A binder at this site on a PilZ domain-containing protein from Bacillaceae faces a mixed surface of strands and loops. Prolines and other nonpolar side chains lie among serines, an aspartate and exposed backbone groups, so it must cover the former without depriving the latter of hydrogen bonds. The structures and effects on binding described here are a model's predictions, presumably reasonable but not measured.

Target: MRYKREEAFRFQFRTPLEATVKIIHLNRKKQETPSFPAAIMDISPNGTKFKSPMDIAIDENQYLMEISFNLDEKSIRMLGEPVWKKSVGSHSIYGFNGLEDEQTRCEIIQALKEYSKKLYHDLKTKQ

Starting nanobody: EVQLVESGGGLVQAGGSLRLSCVASGITISNKTMAWYRQPPGNERDWVATINSRGTSYADSVKGRFTVSRDNAKNTLYLQMNSLEPEDTATYYCWDLQDQIWGQGTLVTVSS

The two are predicted to dock like this:
Amino acid sequence: MRYKREEAFRFQFRTPLEATVKIIHLNRKKQETPSFPAAIMDISPNGTKFKSPMDIAIDENQYLMEISFNLDEKSIRMLGEPVWKKSVGSHSIYGFNGLEDEQTRCEIIQALKEYSKKLYHDLKTKQ
Amino acid sequence: EVQLVESGGGLVQAGGSLRLSCVASGITISNKTMAWYRQPPGNERDWVATINSRGTSYADSVKGRFTVSRDNAKNTLYLQMNSLEPEDTATYYCWDLQDQIWGQGTLVTVSS
Repeated sequence: MRYKREEAFRFQFRTPLEATVKIIHLNRKKQETPSFPAAIMDISPNGTKFKSPMDIAIDENQYLMEISFNLDEKSIRMLGEPVWKKSVGSHSIYGFNGLEDEQTRCEIIQALKEYSKKLYHDLKTKQ
Repeated sequence: EVQLVESGGGLVQAGGSLRLSCVASGITISNKTMAWYRQPPGNERDWVATINSRGTSYADSVKGRFTVSRDNAKNTLYLQMNSLEPEDTATYYCWDLQDQIWGQGTLVTVSS
């Protein structure tokens, strides 16, 4: 019997983490668009929940997107798809599923561990 | 034919104001998500402001100084820029998310 463990935890940010999103494909066609702003509310190795002022018609179109952000000065890029949307005032909240990419998963796990360690240390040493 | 045409750019002294216009033809923009982007010399395009059917939002660097609005009767998007700073120097573009359309841009130069 093979036993496999998957990192299935989700990290929630007290203050949403600044990020940018770029549309890579629209309806399976390559698109090269400038980024637009987002803020990551939570993250796991498999995806994020992010908010953005951009109202994207995810029910009508297929999007492949790249979300980019820095954790503890490490730059991370996750390719994935928006899978649900909730409108809140002038912003929308998106559920974002990352594509299967073990390297990106490992990078996110490591970066979150380092970020959590530094956050805890900074809070203890604040005067 | 679908076009977005920006205008209103120019040279202005720091502390001054400009209003940019983006006139749409071939499409109606009244209920769409529209955005302003800017490209400083030698840099990539940066997001400035967004307007959709429910409201507006702004990049931190322009919050309180810039206001995006639209006039549905004229099918026109506006960017009111006040208290301009040299760092605001850029080519300004309007963008239609749904139709994936850009204007040609209008240059704003802010002198110190």

Numbering is sequential along each chain. Initially, the binder's framework residues Y37, R45 and W102 lie against target P34, and W47 against target P37 and P53. CDR2 meets target P53 and M54, while CDR3 reaches target L26, T33, M54 and I56.

T50S+N52F+S57R, all in CDR2, scores far below the starting design. The original residues touch target M54 and P53, with binder N52 hydrogen-bonding to the proline's backbone. Phenylalanine cannot make that bond, but the variant has no reliable pose from which to assign a cause.

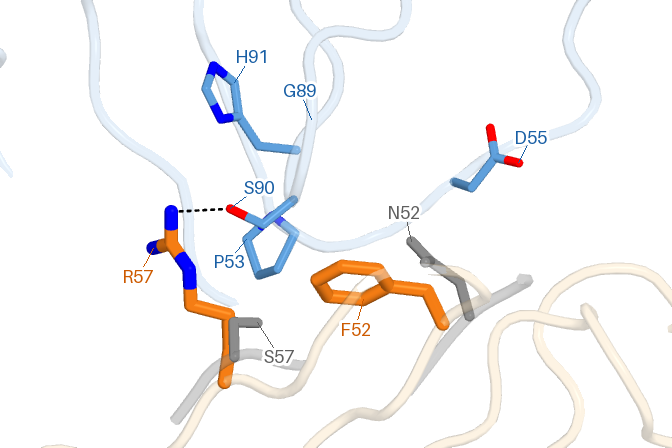
S57R and N52F near target P53, D55 and G89–H91, with old side chains gray, new ones orange and target residues blue. Each close-up shows one of several predicted models, with close polar atoms joined by dashes; some don't hold up in repeat predictions, and the text doesn't count them.

T50I+R54I+G55N also scores far below the start. It alters the contact with target M54 and two CDR2 residues that graze target S87, G89 and S90. Placement is again too uncertain to explain the result.

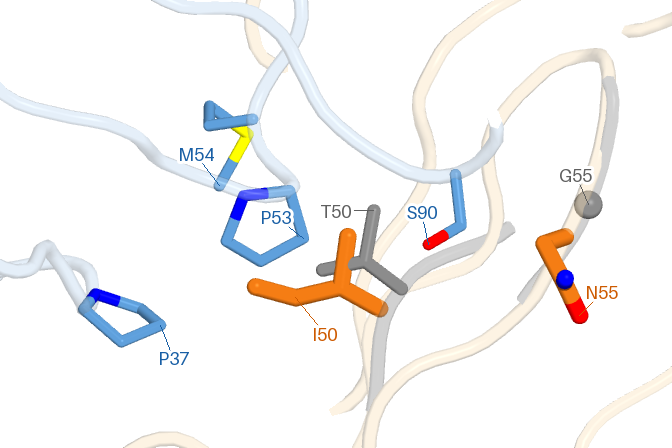
T50I and G55N with target P37, P53, M54 and S90.

T33Q, in the binder's CDR1, scores far above the start and becomes the incumbent. Threonine hardly reaches target M54 and D55; the longer glutamine rests on both and hydrogen-bonds to the D55 backbone, plausibly anchoring the loop. Binder R54 also gains a salt bridge to target D55 and hydrogen bonds to target H91 and S92, although some packing is lost elsewhere.

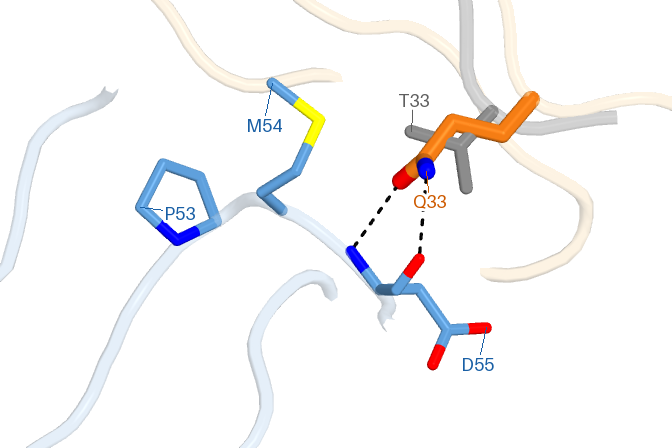
T33Q with target P53, M54 and D55.

N52S+R54K+S57G scores below the incumbent. Lysine keeps the salt bridge to target D55, but loses arginine's hydrogen bonds and approaches the like charge of target K85. Glycine gives up serine's bond to target S90 and most of its contact with P53. Any of these changes could contribute.

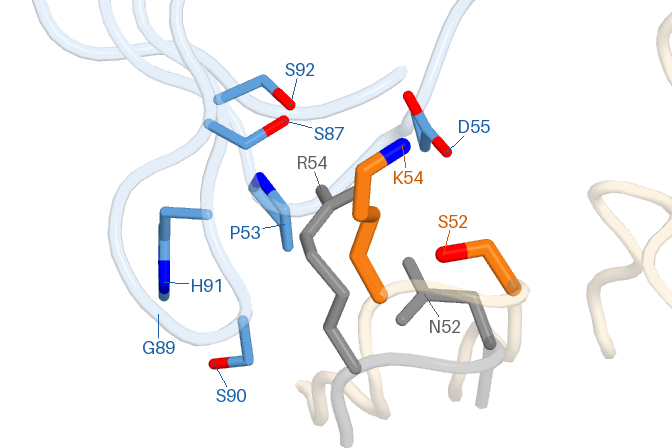
R54K and N52S with target P53, D55, S87 and G89–S92.

N52D+G55Y+L97F likewise scores below the incumbent. Phenylalanine extends a CDR3 contact from target M54 to I23, F36 and I56, and tyrosine covers target G89 and S90. However, binder D52 finds no stable partner and binder R54 loses its salt bridge, so polar losses may outweigh the added packing.

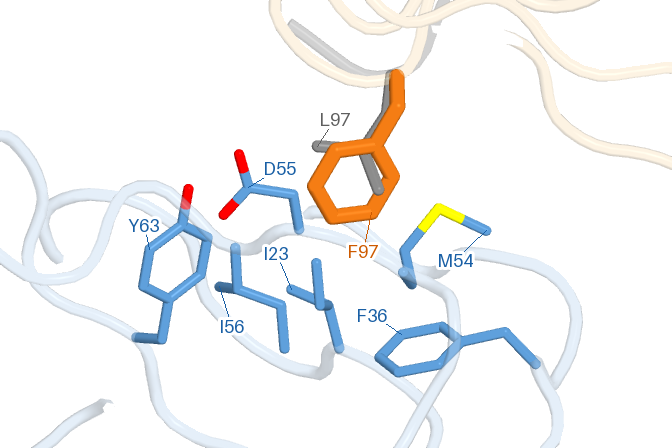
L97F with target I23, F36, M54, D55, I56 and Y63.

T50V+R54K+Q100R scores above the incumbent, and all three substitutions carry forward. Valine replaces threonine's hydroxyl with a methyl and settles against target P53 and M54, a good nonpolar match. Lysine retains the salt bridge to target D55. In CDR3, arginine improves on glutamine's glancing contacts by lying along target L26 and hydrogen-bonding to Q31. This design alone cannot apportion the credit.

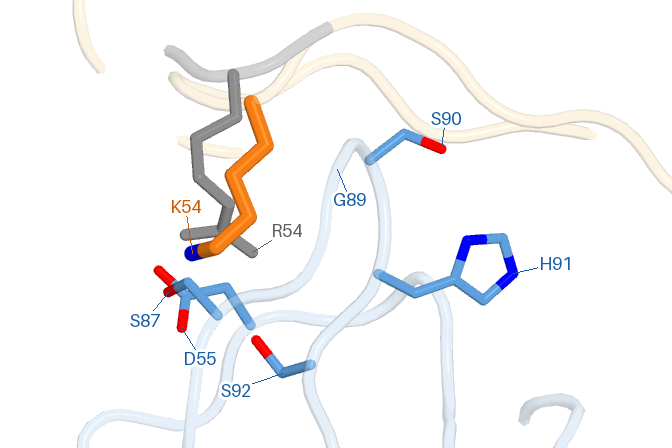
R54K with target D55, S87 and G89–S92.

T56P+S57K+R100E scores far below the new incumbent. Proline loses a marginal contact with target S90, to which the new lysine hydrogen-bonds. Glutamate still bonds to target Q31 but leaves L26. That loss, or the disappearance of binder K54's salt bridge, may contribute.

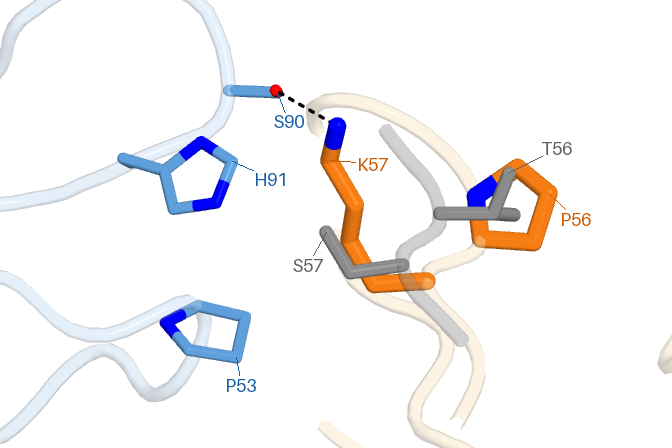
S57K and T56P with target P53, S90 and H91.

With V50I+K54Y+R100F, the design scores below the incumbent. The aromatic residues keep contact with the target but forfeit the salt bridge to its D55 and the hydrogen bond to its Q31. Isoleucine adds target P37, while binder W47 loses target F36, P53 and M54, possibly through crowding.

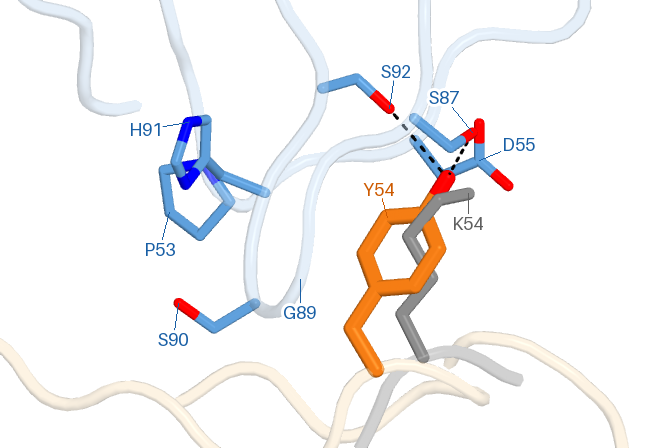
K54Y with target P53, D55, S87 and G89–S92.

N31S+K54N+L97Q scores above the incumbent and replaces it. Glutamine sits against target M54 and I56, which leucine only brushes, whereas binder position 31 has no persistent contact before or after. Asparagine touches target S90 and gives up the salt bridge to D55, so that bridge appears dispensable here. Closer CDR3 packing may explain the gain, but is not tested separately.

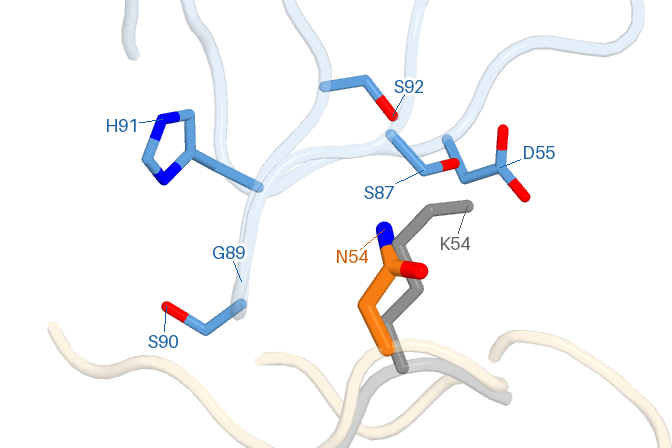
K54N with target D55, S87 and G89–S92.

N52G+Q97D+R100Y scores below this incumbent. Glycine removes the hydrogen bond to the target P53 backbone, and aspartate loses target I56 while placing a charge by nonpolar M54. Tyrosine spreads over target I23, L26, Q31 and T33 without arginine's hydrogen bond. The broader contact apparently fails to compensate.

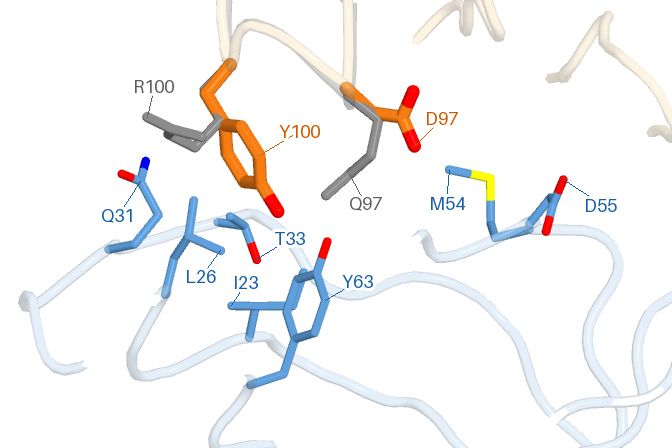
R100Y and Q97D with target I23, L26, Q31, T33, M54, D55 and Y63.

S53F+S57V+R100N scores far below the incumbent. Phenylalanine finds no lasting contact where serine skims target D55, and valine keeps target P53 while adding H91. The shorter asparagine loses target L26 and the bond to Q31. Binder W47 and W95 also shed contacts, suggesting a wider disturbance.

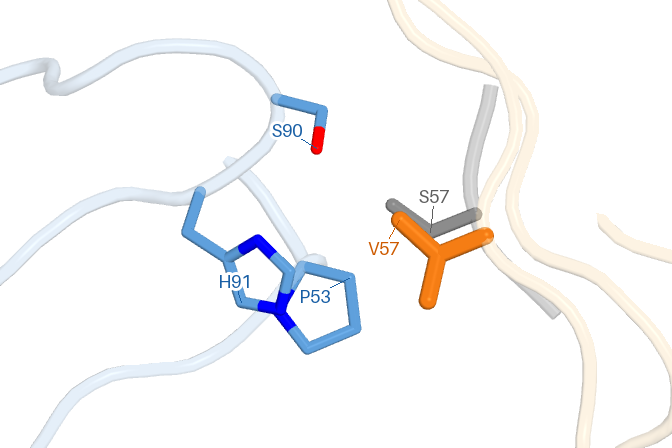
S57V with target P53, S90 and H91.

The single substitution S57Y scores far below the incumbent. Tyrosine preserves the contact with target P53 and adds a hydrogen bond to the target S90 backbone, while binder Q97 loses target M54. These contacts do not readily explain so large a drop.

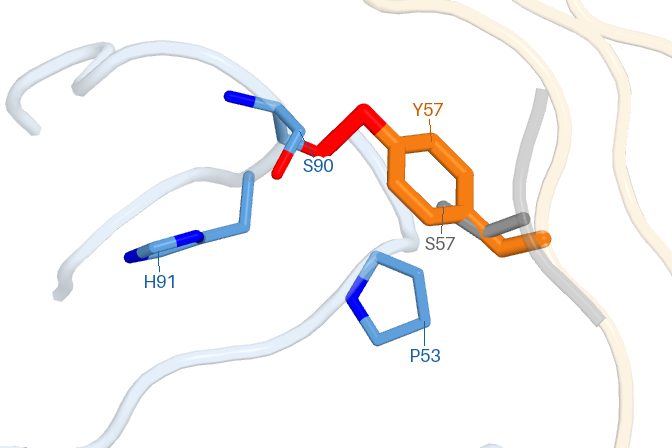
S57Y with target P53, S90 and H91.

Q33T+N52Q+R100D scores far below the incumbent as well. It replaces the side chains that hydrogen-bond to target D55, P53 and Q31, respectively, and yields no dependable pose. Reversing the favorable T33Q is a likely contributor.

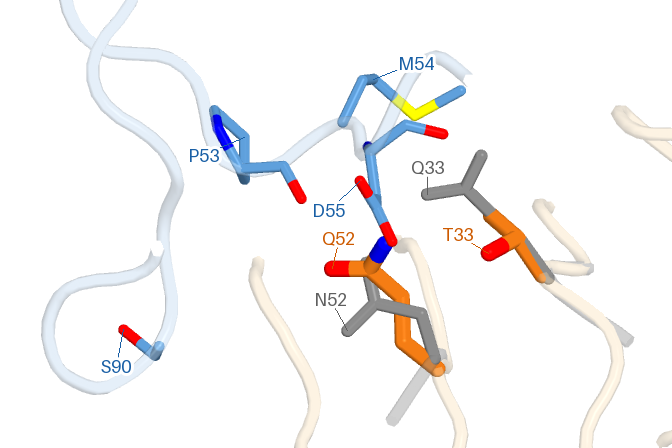
Q33T and N52Q, superimposed on the earlier design's pose, with target P53, M54, D55 and S90.

W95P, in CDR3, scores far below the incumbent. Tryptophan covers target T33 and P34, whereas proline holds neither. Binder Y37 also loses its bond to the target S35 backbone, and binder Q97 and R100 lose packing, suggesting effects beyond the missing ring.

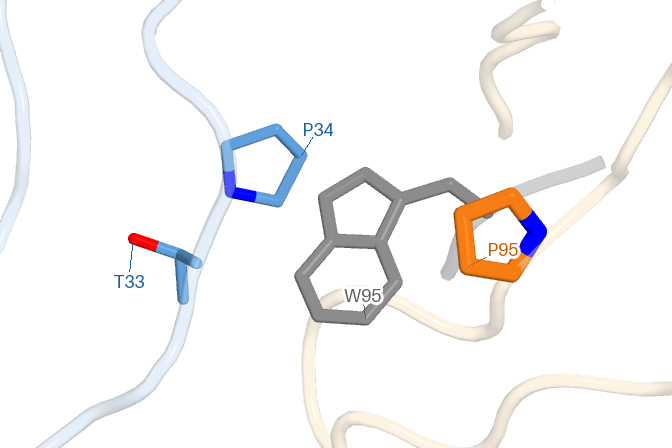
W95P with target T33 and P34.

At the same position, W95T scores below the incumbent. Threonine also leaves target T33 and P34, and neighboring CDR3 packing again suffers, but binder Y37 keeps its hydrogen bond. Both results point to a need for the large ring, with proline's backbone constraint perhaps adding a further cost.

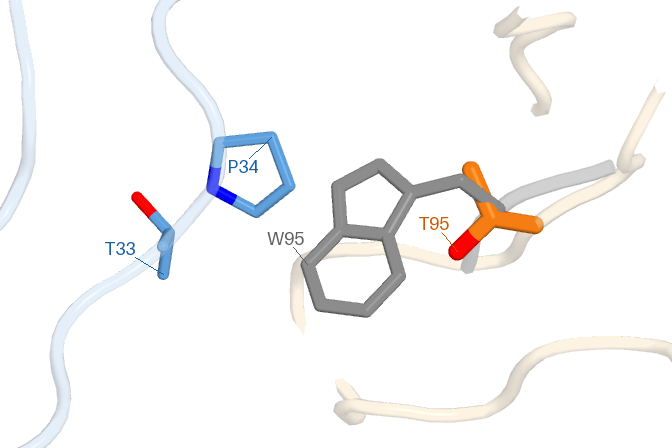
W95T with target T33 and P34.

V50T scores far below the incumbent. Threonine is nearly the size of valine, yet only grazes target P53 and M54, and binder W47 and Q97 both lose that methionine. This isolated reversion suggests that a hydroxyl is poorly tolerated in the nonpolar cluster, and supports a role for valine in the earlier gain.

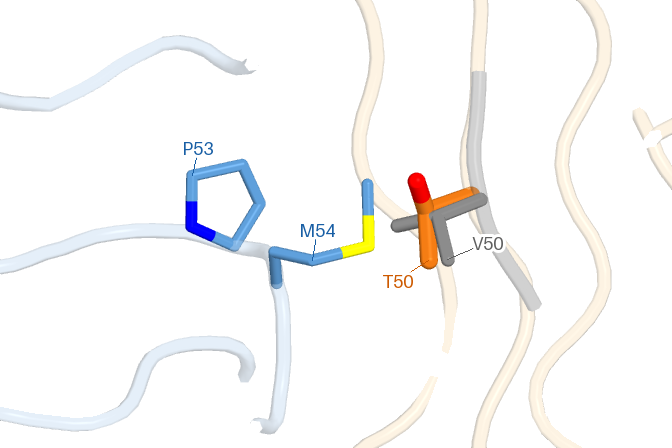
V50T with target P53 and M54.

The best design overall is N31S+T33Q+T50V+R54N+L97Q+Q100R, which scores far above the start and has a confidently predicted interface.

Final nanobody: EVQLVESGGGLVQAGGSLRLSCVASGITISSKQMAWYRQPPGNERDWVAVINSNGTSYADSVKGRFTVSRDNAKNTLYLQMNSLEPEDTATYYCWDQQDRIWGQGTLVTVSS

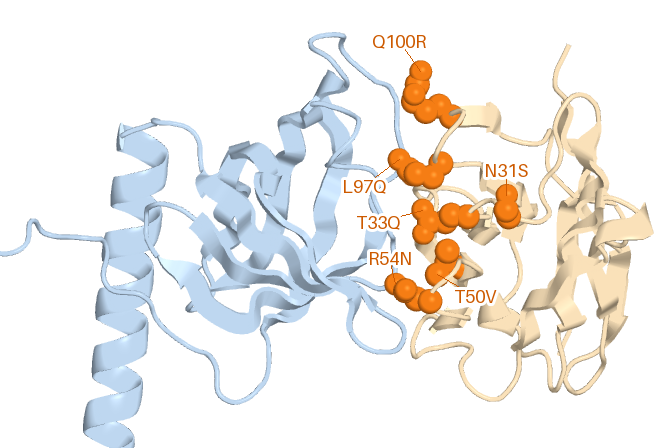
The final complex, with the target pale blue, the binder pale orange and side chains that differ from the start as orange spheres.

The predictions favor a binder that packs closely around target P53 and M54 while hydrogen-bonding to the nearby backbone. Single substitutions give the clearest support for three binder residues: Q33, long enough to reach the target D55 backbone; V50, compact and nonpolar against target P53 and M54; and W95, a broad ring over target T33 and P34. Framework Y37, W47 and W102 complete the modelled packing on the target's prolines, although they are never varied.

Combined substitutions more tentatively favor binder N52 for its bond to the target P53 backbone, Q97 against target M54 and I56, and R100 spanning target L26 and Q31. A salt bridge from binder position 54 appears optional. Serine is preferred at binder position 57, where every design with a replacement scores lower, though only tyrosine is tested alone. For predicted binding, the choices to avoid are threonine at binder position 50, tyrosine at 57, loss of the ring at 95, and added aromatic bulk that comes at the expense of existing hydrogen bonds.